The binder covers a surface of the target made of a helix, the exposed edge of a β-strand and the loops nearby. The target is a PTS EIIB type-1 domain-containing protein from the Terrabacteria group.

Target sequence: MATKVDYQALSGEIMSRIGGEENVFSVVHCATRLRFVLKDRAKANGDDIKKLPGVITVVESGGQFQVVIGNDVP

Starting minibinder, 92 residues: SKSMTEILALFLNLDAAIRRIARRHLGPKAAEAGDEPDAADGGLRLEIELTRDPKTGRNTVTVTLTETKPVPPFVVALARRKIDEFRARAAQ

The predicted pose of the binder on its target:
Amino acid sequence: MATKVDYQALSGEIMSRIGGEENVFSVVHCATRLRFVLKDRAKANGDDIKKLPGVITVVESGGQFQVVIGNDVP
Amino acid sequence: SKSMTEILALFLNLDAAIRRIARRHLGPKAAEAGDEPDAADGGLRLEIELTRDPKTGRNTVTVTLTETKPVPPFVVALARRKIDEFRARAAQ
């Protein structure tokens, strides 16, 4: 069953769980990934972000906190 | 000006719109996004970068649309129209 993702709500939920915009140095979106460079990674709650509708997974790699987003996830 | 959260929401909506254009005009497989940028982009690759200027606190948005394969010009034009709409909204 496909669930339509409310990207405005999802963006707010992600931002609150990574410590707010003051904790973000940059974010790049390419393909299915939001790639955050954070000032203090300890403020990011990856486990909570993984539970959000529309989020496939969270990966820390290359000095980035990466949130993998599904488009029109079933 | 818009907050980082609002700009991020516009990102995700733009990406969804570009994928719909690709699905409609380049085929269903072209709309699928894999974990890797070069795997299933159908010939159009969208990259959006949002940075916070440490000196001014201003949010800067850079949008890059790349043709990784030959893509019909009218499809590129549709995608650029969506990017223009995104830029206008992000600047408000």

The binder's first helix lies against target Tyr7, Ser11, Met15, His29 and Leu34, while its first strand pairs with target Phe25, Val27 and His29. All structures here are predicted, and the binding outcomes are computed from them, not measured.

Each variant is made from and compared with the working design, meaning the best so far. Residues belong to the binder unless marked as the target's.

## Positions 48 and 49

Q: Is aspartate in place of Ile48, with tyrosine in place of Glu49, a neutral change for binding?

A: No, it is predicted to be highly detrimental. Ile48 shares a backbone hydrogen bond with target His29 and rests against it, and Glu49 touches target Val28. The variant cannot be placed reliably on the target, so its contacts are unknown, and neither substitution can be blamed alone.

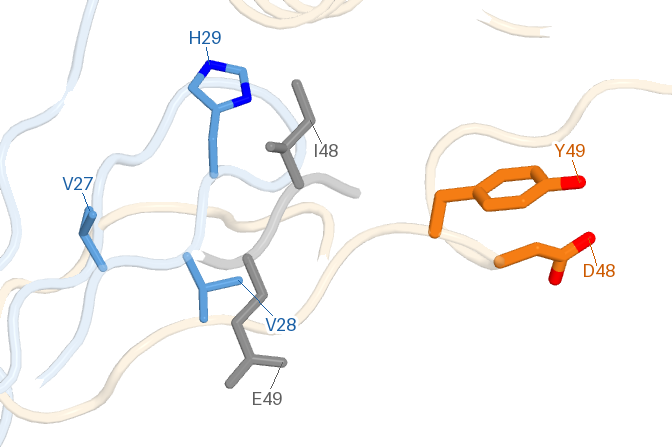
Aspartate in place of Ile48 and tyrosine in place of Glu49, laid onto the earlier pose by target Val27, Val28 and His29, with old side chains gray, new ones orange and target residues blue. Each close-up shows one of several predicted models, with close polar atoms joined by dashes; some don't hold up in repeat predictions, and the text doesn't count them.

## Position 15

Q: Would glutamine in place of Asp15 make a stronger or a weaker candidate?

A: Much stronger, by prediction. Both side chains reach from the helix to target His29. Leu12 now meets that histidine too, while Thr51 leaves target Ser26. A longer, uncharged polar side chain probably suits this spot better. This becomes the working design.

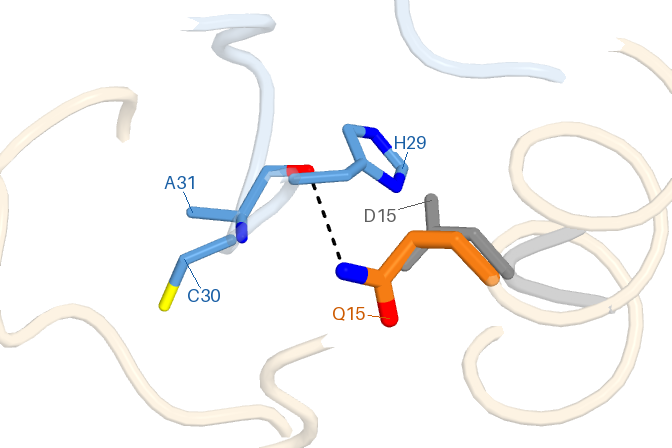
Glutamine in place of Asp15, with target His29, Cys30 and Ala31.

## Position 50

Q: Does methionine in place of Leu50 tend to improve or spoil binding?

A: It seems to do neither in the model. Methionine keeps the strand's backbone hydrogen bond to target Val27 and adds packing there, suggesting room for another nonpolar side chain. Leu50 stays.

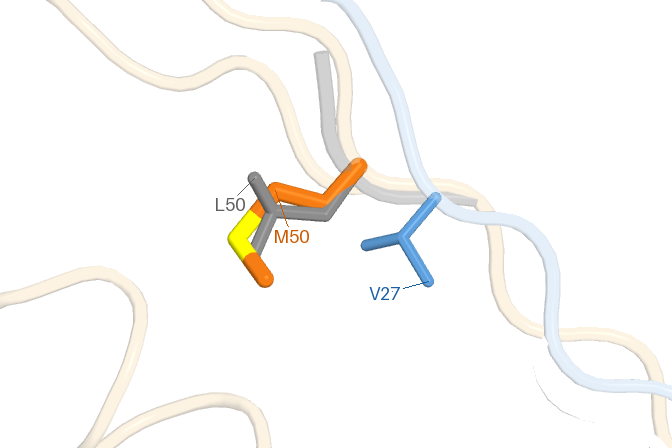
Methionine in place of Leu50, with target Val27.

## Position 19

Q: Verdict on phenylalanine in place of Arg19?

A: Strongly detrimental to predicted binding. From the helix, arginine hydrogen-bonds to target Asn71 and the backbone of target Ala31. Phenylalanine lies against target Asn71 and Val73 but cannot form those bonds, which likely explains the loss.

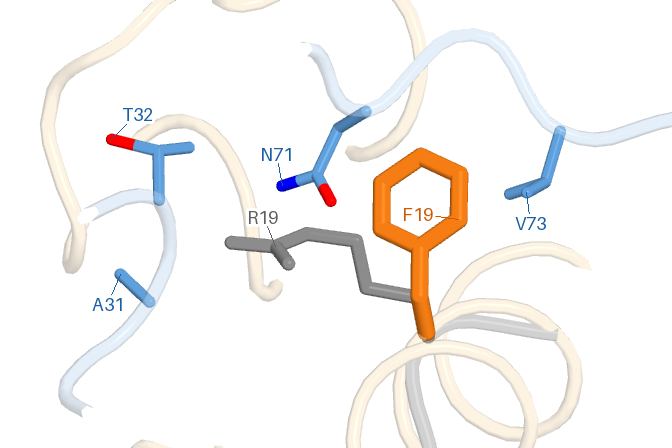
Phenylalanine in place of Arg19, with target Ala31, Thr32, Asn71 and Val73.

## Position 39

Q: Judge the variant with phenylalanine in place of Ala39: does binding drop?

A: Yes, predicted binding drops. This loop alanine grazes target Ala31, whereas phenylalanine finds no lasting contact. The loop may accommodate a large ring poorly, though the contacts do not establish that.

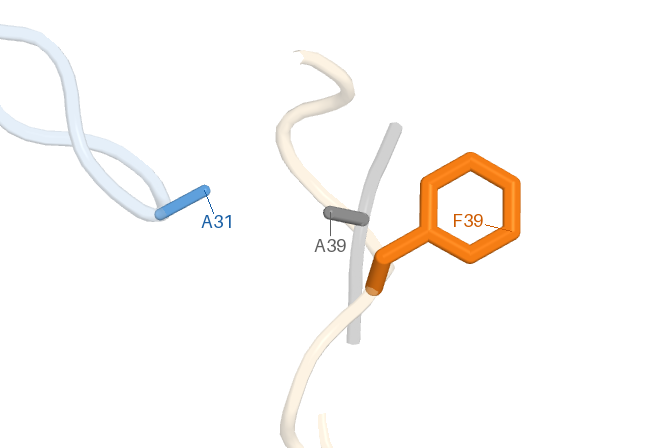
Phenylalanine in place of Ala39, with target Ala31.

## Position 50 again

Q: Is proline in place of Leu50 neutral as far as binding goes?

A: No, it is computed to be very harmful. Leu50 pairs with target Val27 through its backbone, and the variant has no dependable bound arrangement. Proline lacks an amide hydrogen and restricts the backbone, so it probably disrupts the strand pairing.

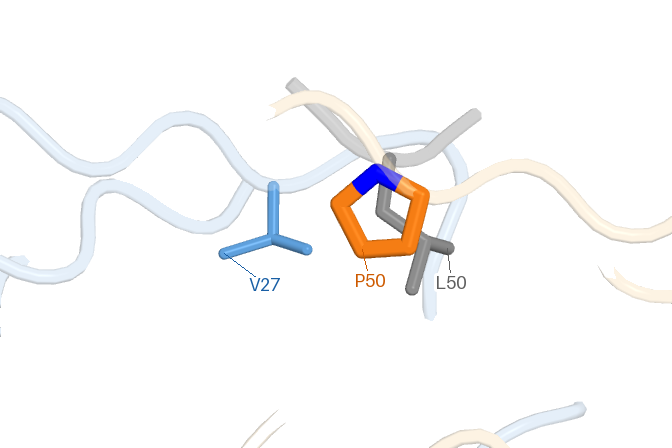
Proline in place of Leu50, with target Val27.

## Positions 47 and 50

Q: Would tryptophan in place of Glu47, with valine in place of Leu50, give a stronger or a weaker candidate?

A: Neither; it is modelled as equivalent. Tryptophan retains the strand's contact with target Val28 and extends to target Cys30. Valine keeps the backbone bond to target Val27 and nestles against it. The added contacts bring no evident net benefit, and neither substitution is kept.

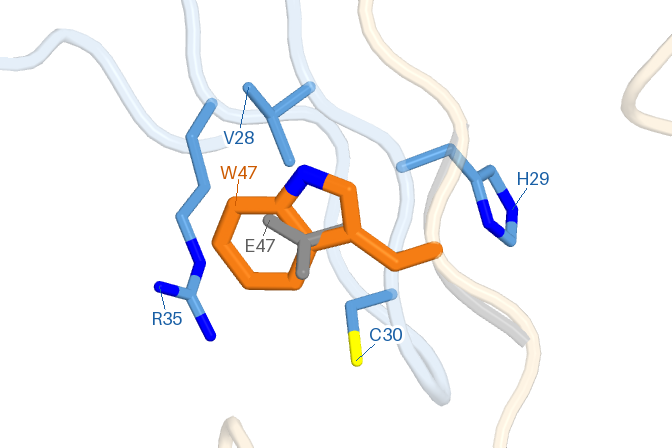
Tryptophan in place of Glu47, with target Val28, His29, Cys30 and Arg35.

## Position 32

Q: Is tyrosine in place of Glu32 likely to improve binding or spoil it?

A: It is predicted to spoil it badly. The loop glutamate only brushes target Asn71, while tyrosine settles against target Pro74. Meanwhile Leu12, Arg45 and Glu47 lose touch with target His29, Cys30 and Val28, respectively. The new peripheral contact may come at the expense of the central fit.

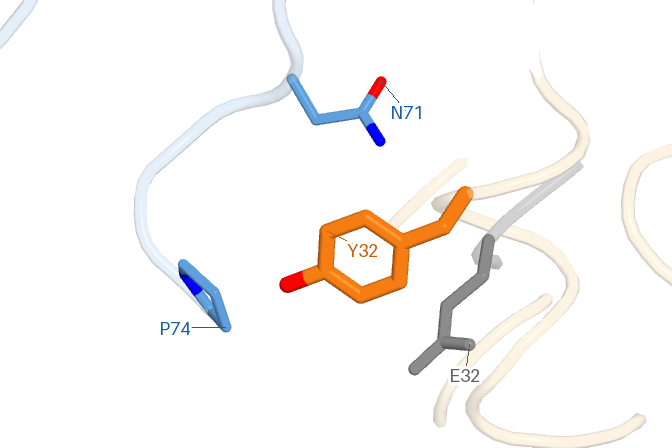
Tyrosine in place of Glu32, with target Asn71 and Pro74.

## Position 49

Q: What is the verdict on aspartate in place of Glu49?

A: Very detrimental, the prediction says. Glutamate lies against target Val28, but aspartate hardly reaches target Val27 or Val28, and Glu47 also loses target Val28. The charge is unchanged, so shorter reach or aspartate's poor fit to β-strands is the likelier cause.

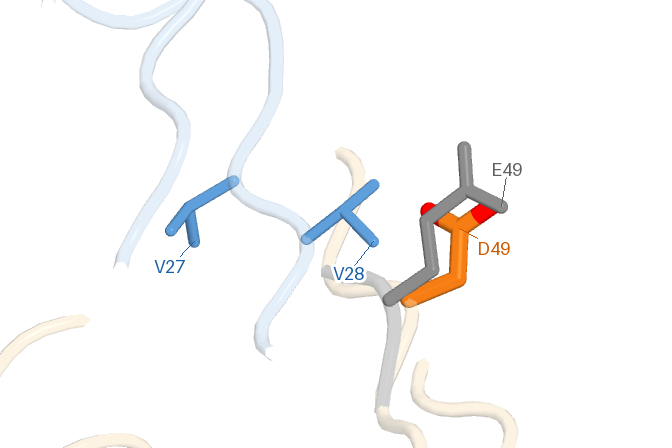
Aspartate in place of Glu49, with target Val27 and Val28.

## Position 20

Q: Consider tyrosine in place of Arg20: does binding drop?

A: Yes, it is expected to drop. Neither residue at this helix position touches the target consistently, and the contacts leave the result unexplained.

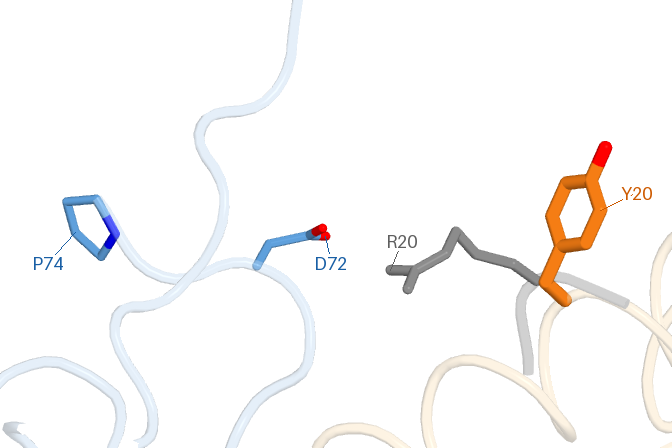
Tyrosine in place of Arg20, with target Asp72 and Pro74.

## Positions 12 and 41

Q: Is methionine in place of Leu12, with tyrosine in place of Asp41, a neutral change?

A: No, it benefits predicted binding. In the helix, methionine keeps leucine's contacts with target Tyr7 and Ile69 and trades target His29 for target Ser11. In the loop, where aspartate has no regular partner, tyrosine touches target Ala31 and hydrogen-bonds to target Asn71. Gln15 also gains a hydrogen bond to the backbone of target His29. Methionine's flexibility, tyrosine's reach or both could be responsible. Both substitutions enter the working design.

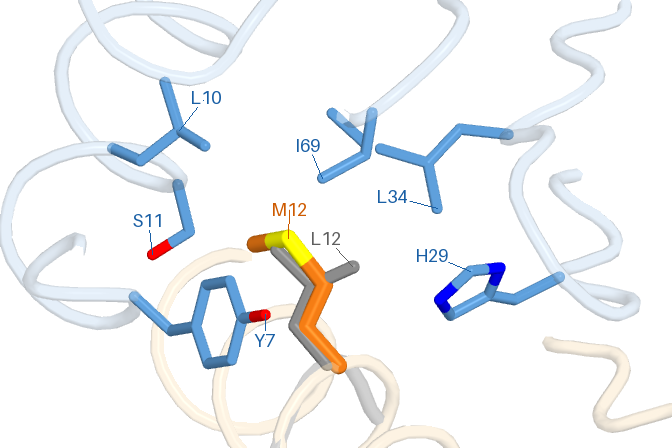
Methionine in place of Leu12, with target Tyr7, Ser11, His29 and Ile69.

## Position 13

Q: Would valine in place of Asn13 make the candidate stronger or weaker?

A: Neither; the two are predicted to be about equal. Valine sits against target Tyr7, which asparagine only skims, but this extra packing from the helix appears to matter little. Asn13 stays.

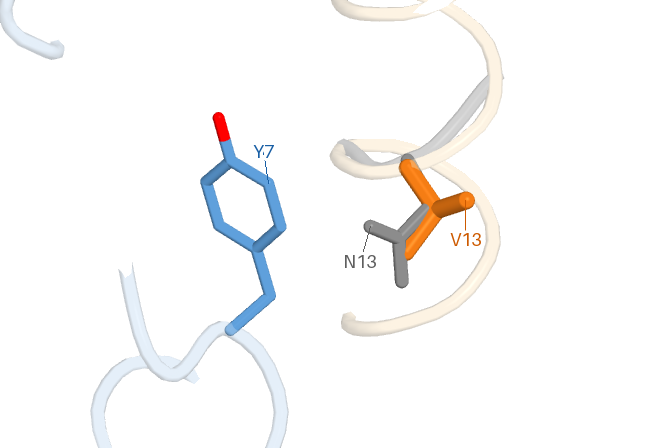
Valine in place of Asn13, with target Tyr7.

## Position 15 again

Q: Does alanine in place of Gln15 tend to help or hurt binding?

A: It tends to hurt modelled binding. Glutamine hydrogen-bonds to the backbone of target His29 and Ala31 and lies along target His29 and Cys30. Alanine retains just a glancing contact with the histidine, and Tyr41 loses target Ala31. This suggests that glutamine's length and amide matter, beyond its lack of charge.

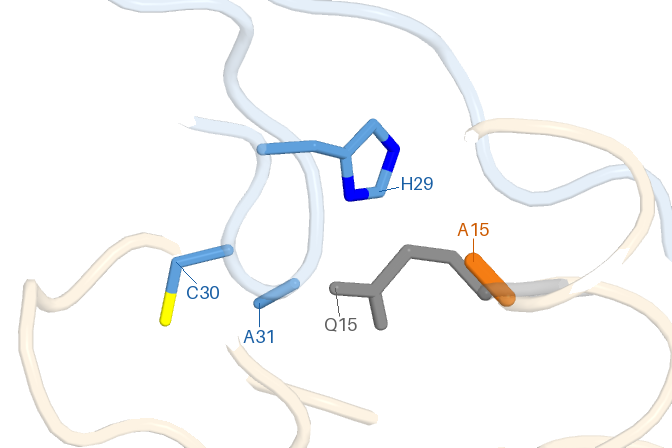
Alanine in place of Gln15, with target His29, Cys30 and Ala31.

## Position 23

Q: Verdict on tyrosine in place of Arg23?

A: Neutral, as computed. This helix arginine has no persistent target contact in the working design, while tyrosine reaches target Pro74. Touching the rim of the site seems to add little, and Arg23 stays.

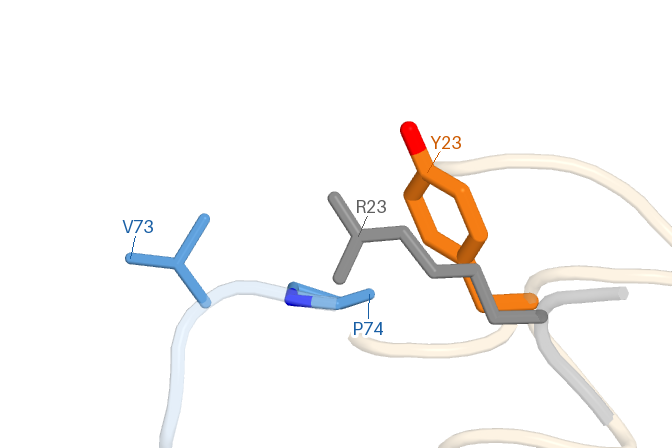
Tyrosine in place of Arg23, with target Val73 and Pro74.

## Position 4

Q: Judge valine in place of Met4: does binding fall?

A: No, predicted binding holds steady. At the start of the helix, valine loses target Val24 but still touches target Met15 and Glu21, keeping the backbone hydrogen bond to the latter. Methionine's extra length appears dispensable, though the working design retains it.

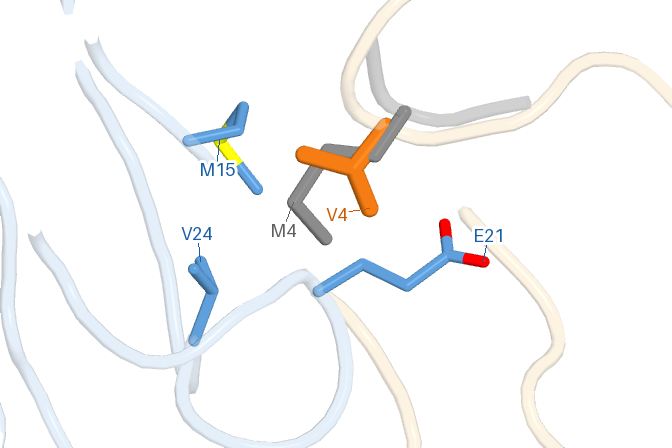
Valine in place of Met4, with target Met15, Glu21 and Val24.

## Positions 16 and 50

Q: Is phenylalanine in place of Ala16, with tyrosine in place of Leu50, neutral for binding?

A: No, the pair is predicted to be detrimental. Phenylalanine turns the helix's faint contact with target Tyr7 into a fuller one, and tyrosine preserves the strand's backbone bond to target Val27. Either ring might be too bulky, but the contacts show no clear cause.

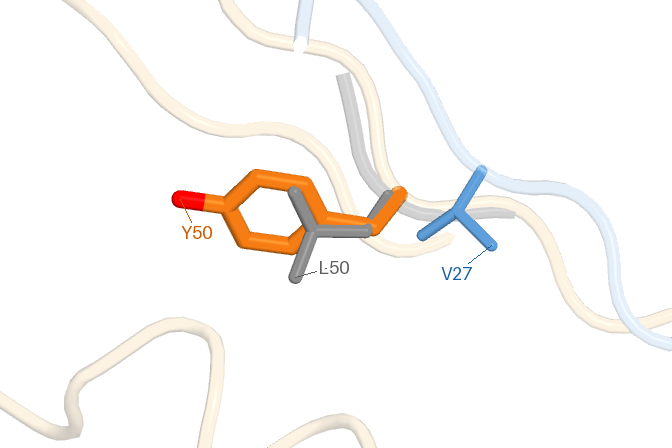
Tyrosine in place of Leu50, with target Val27.

## Position 11

Q: Would methionine in place of Phe11 give a stronger or a weaker candidate?

A: Stronger, the model suggests. Both helix residues rest against target His29. Nearby, Ser3 and the backbone of Thr5 gain hydrogen bonds to target Glu21, and Thr5 regains target Met15. A flexible chain may let the helix seat better than a rigid ring does. This becomes the working design.

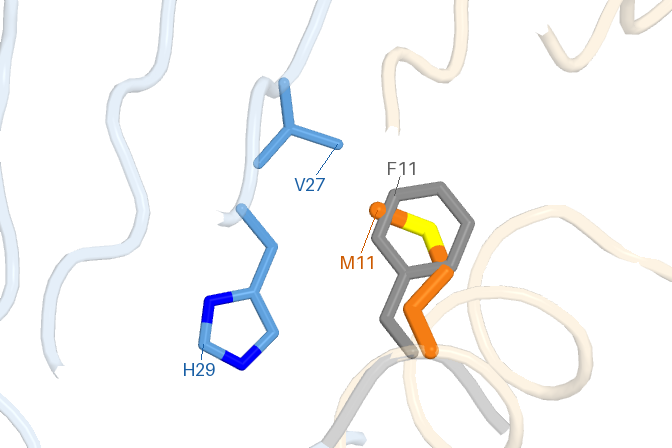
Methionine in place of Phe11, with target Val27 and His29.

## The resulting design

The best design overall carries methionine in place of both Phe11 and Leu12, glutamine in place of Asp15 and tyrosine in place of Asp41. It is predicted to bind far better than the starting design, and its interface is modelled with confidence.

Final sequence: SKSMTEILALMMNLQAAIRRIARRHLGPKAAEAGDEPDAAYGGLRLEIELTRDPKTGRNTVTVTLTETKPVPPFVVALARRKIDEFRARAAQ

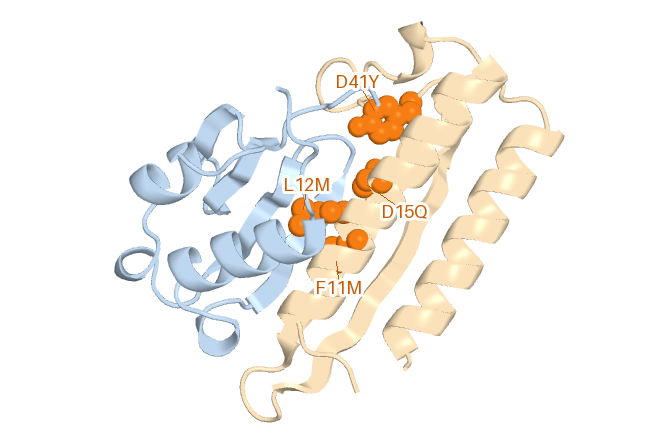
The whole final complex, with the target pale blue, the binder pale orange and side chains that differ from the start as orange spheres.

## What this target wants

The predictions favor a strand whose backbone at positions 48, 50 and 52 pairs with target His29, Val27 and Phe25. Glutamate suits position 49, beside target Val28. Position 50 accepts leucine or methionine, and valine at least in the company of Trp47.

Along the helix, they favor nonpolar side chains at positions 4, 8, 11 and 12, facing the patch around target Tyr7, Met15, His29 and Leu34. Methionine is preferred to phenylalanine at 11, position 4 tolerates valine, and Leu8 is never varied. Farther along, long hydrogen-bonding side chains do best: glutamine at 15 for the backbone of target His29 and Ala31, and arginine at 19 for the loop around target Asn71. Met12 and Tyr41 are favored as a pair.

The predictions argue against proline at 50, aspartate at 49, aspartate or alanine at 15, and the aromatic residues tried at 19, 20, 32 and 39. The pairs Asp48 with Tyr49 and Phe16 with Tyr50 also fare poorly. Extra contact alone, as at 13 and 23, brings no expected gain, and even a residue with little target contact can be costly to replace.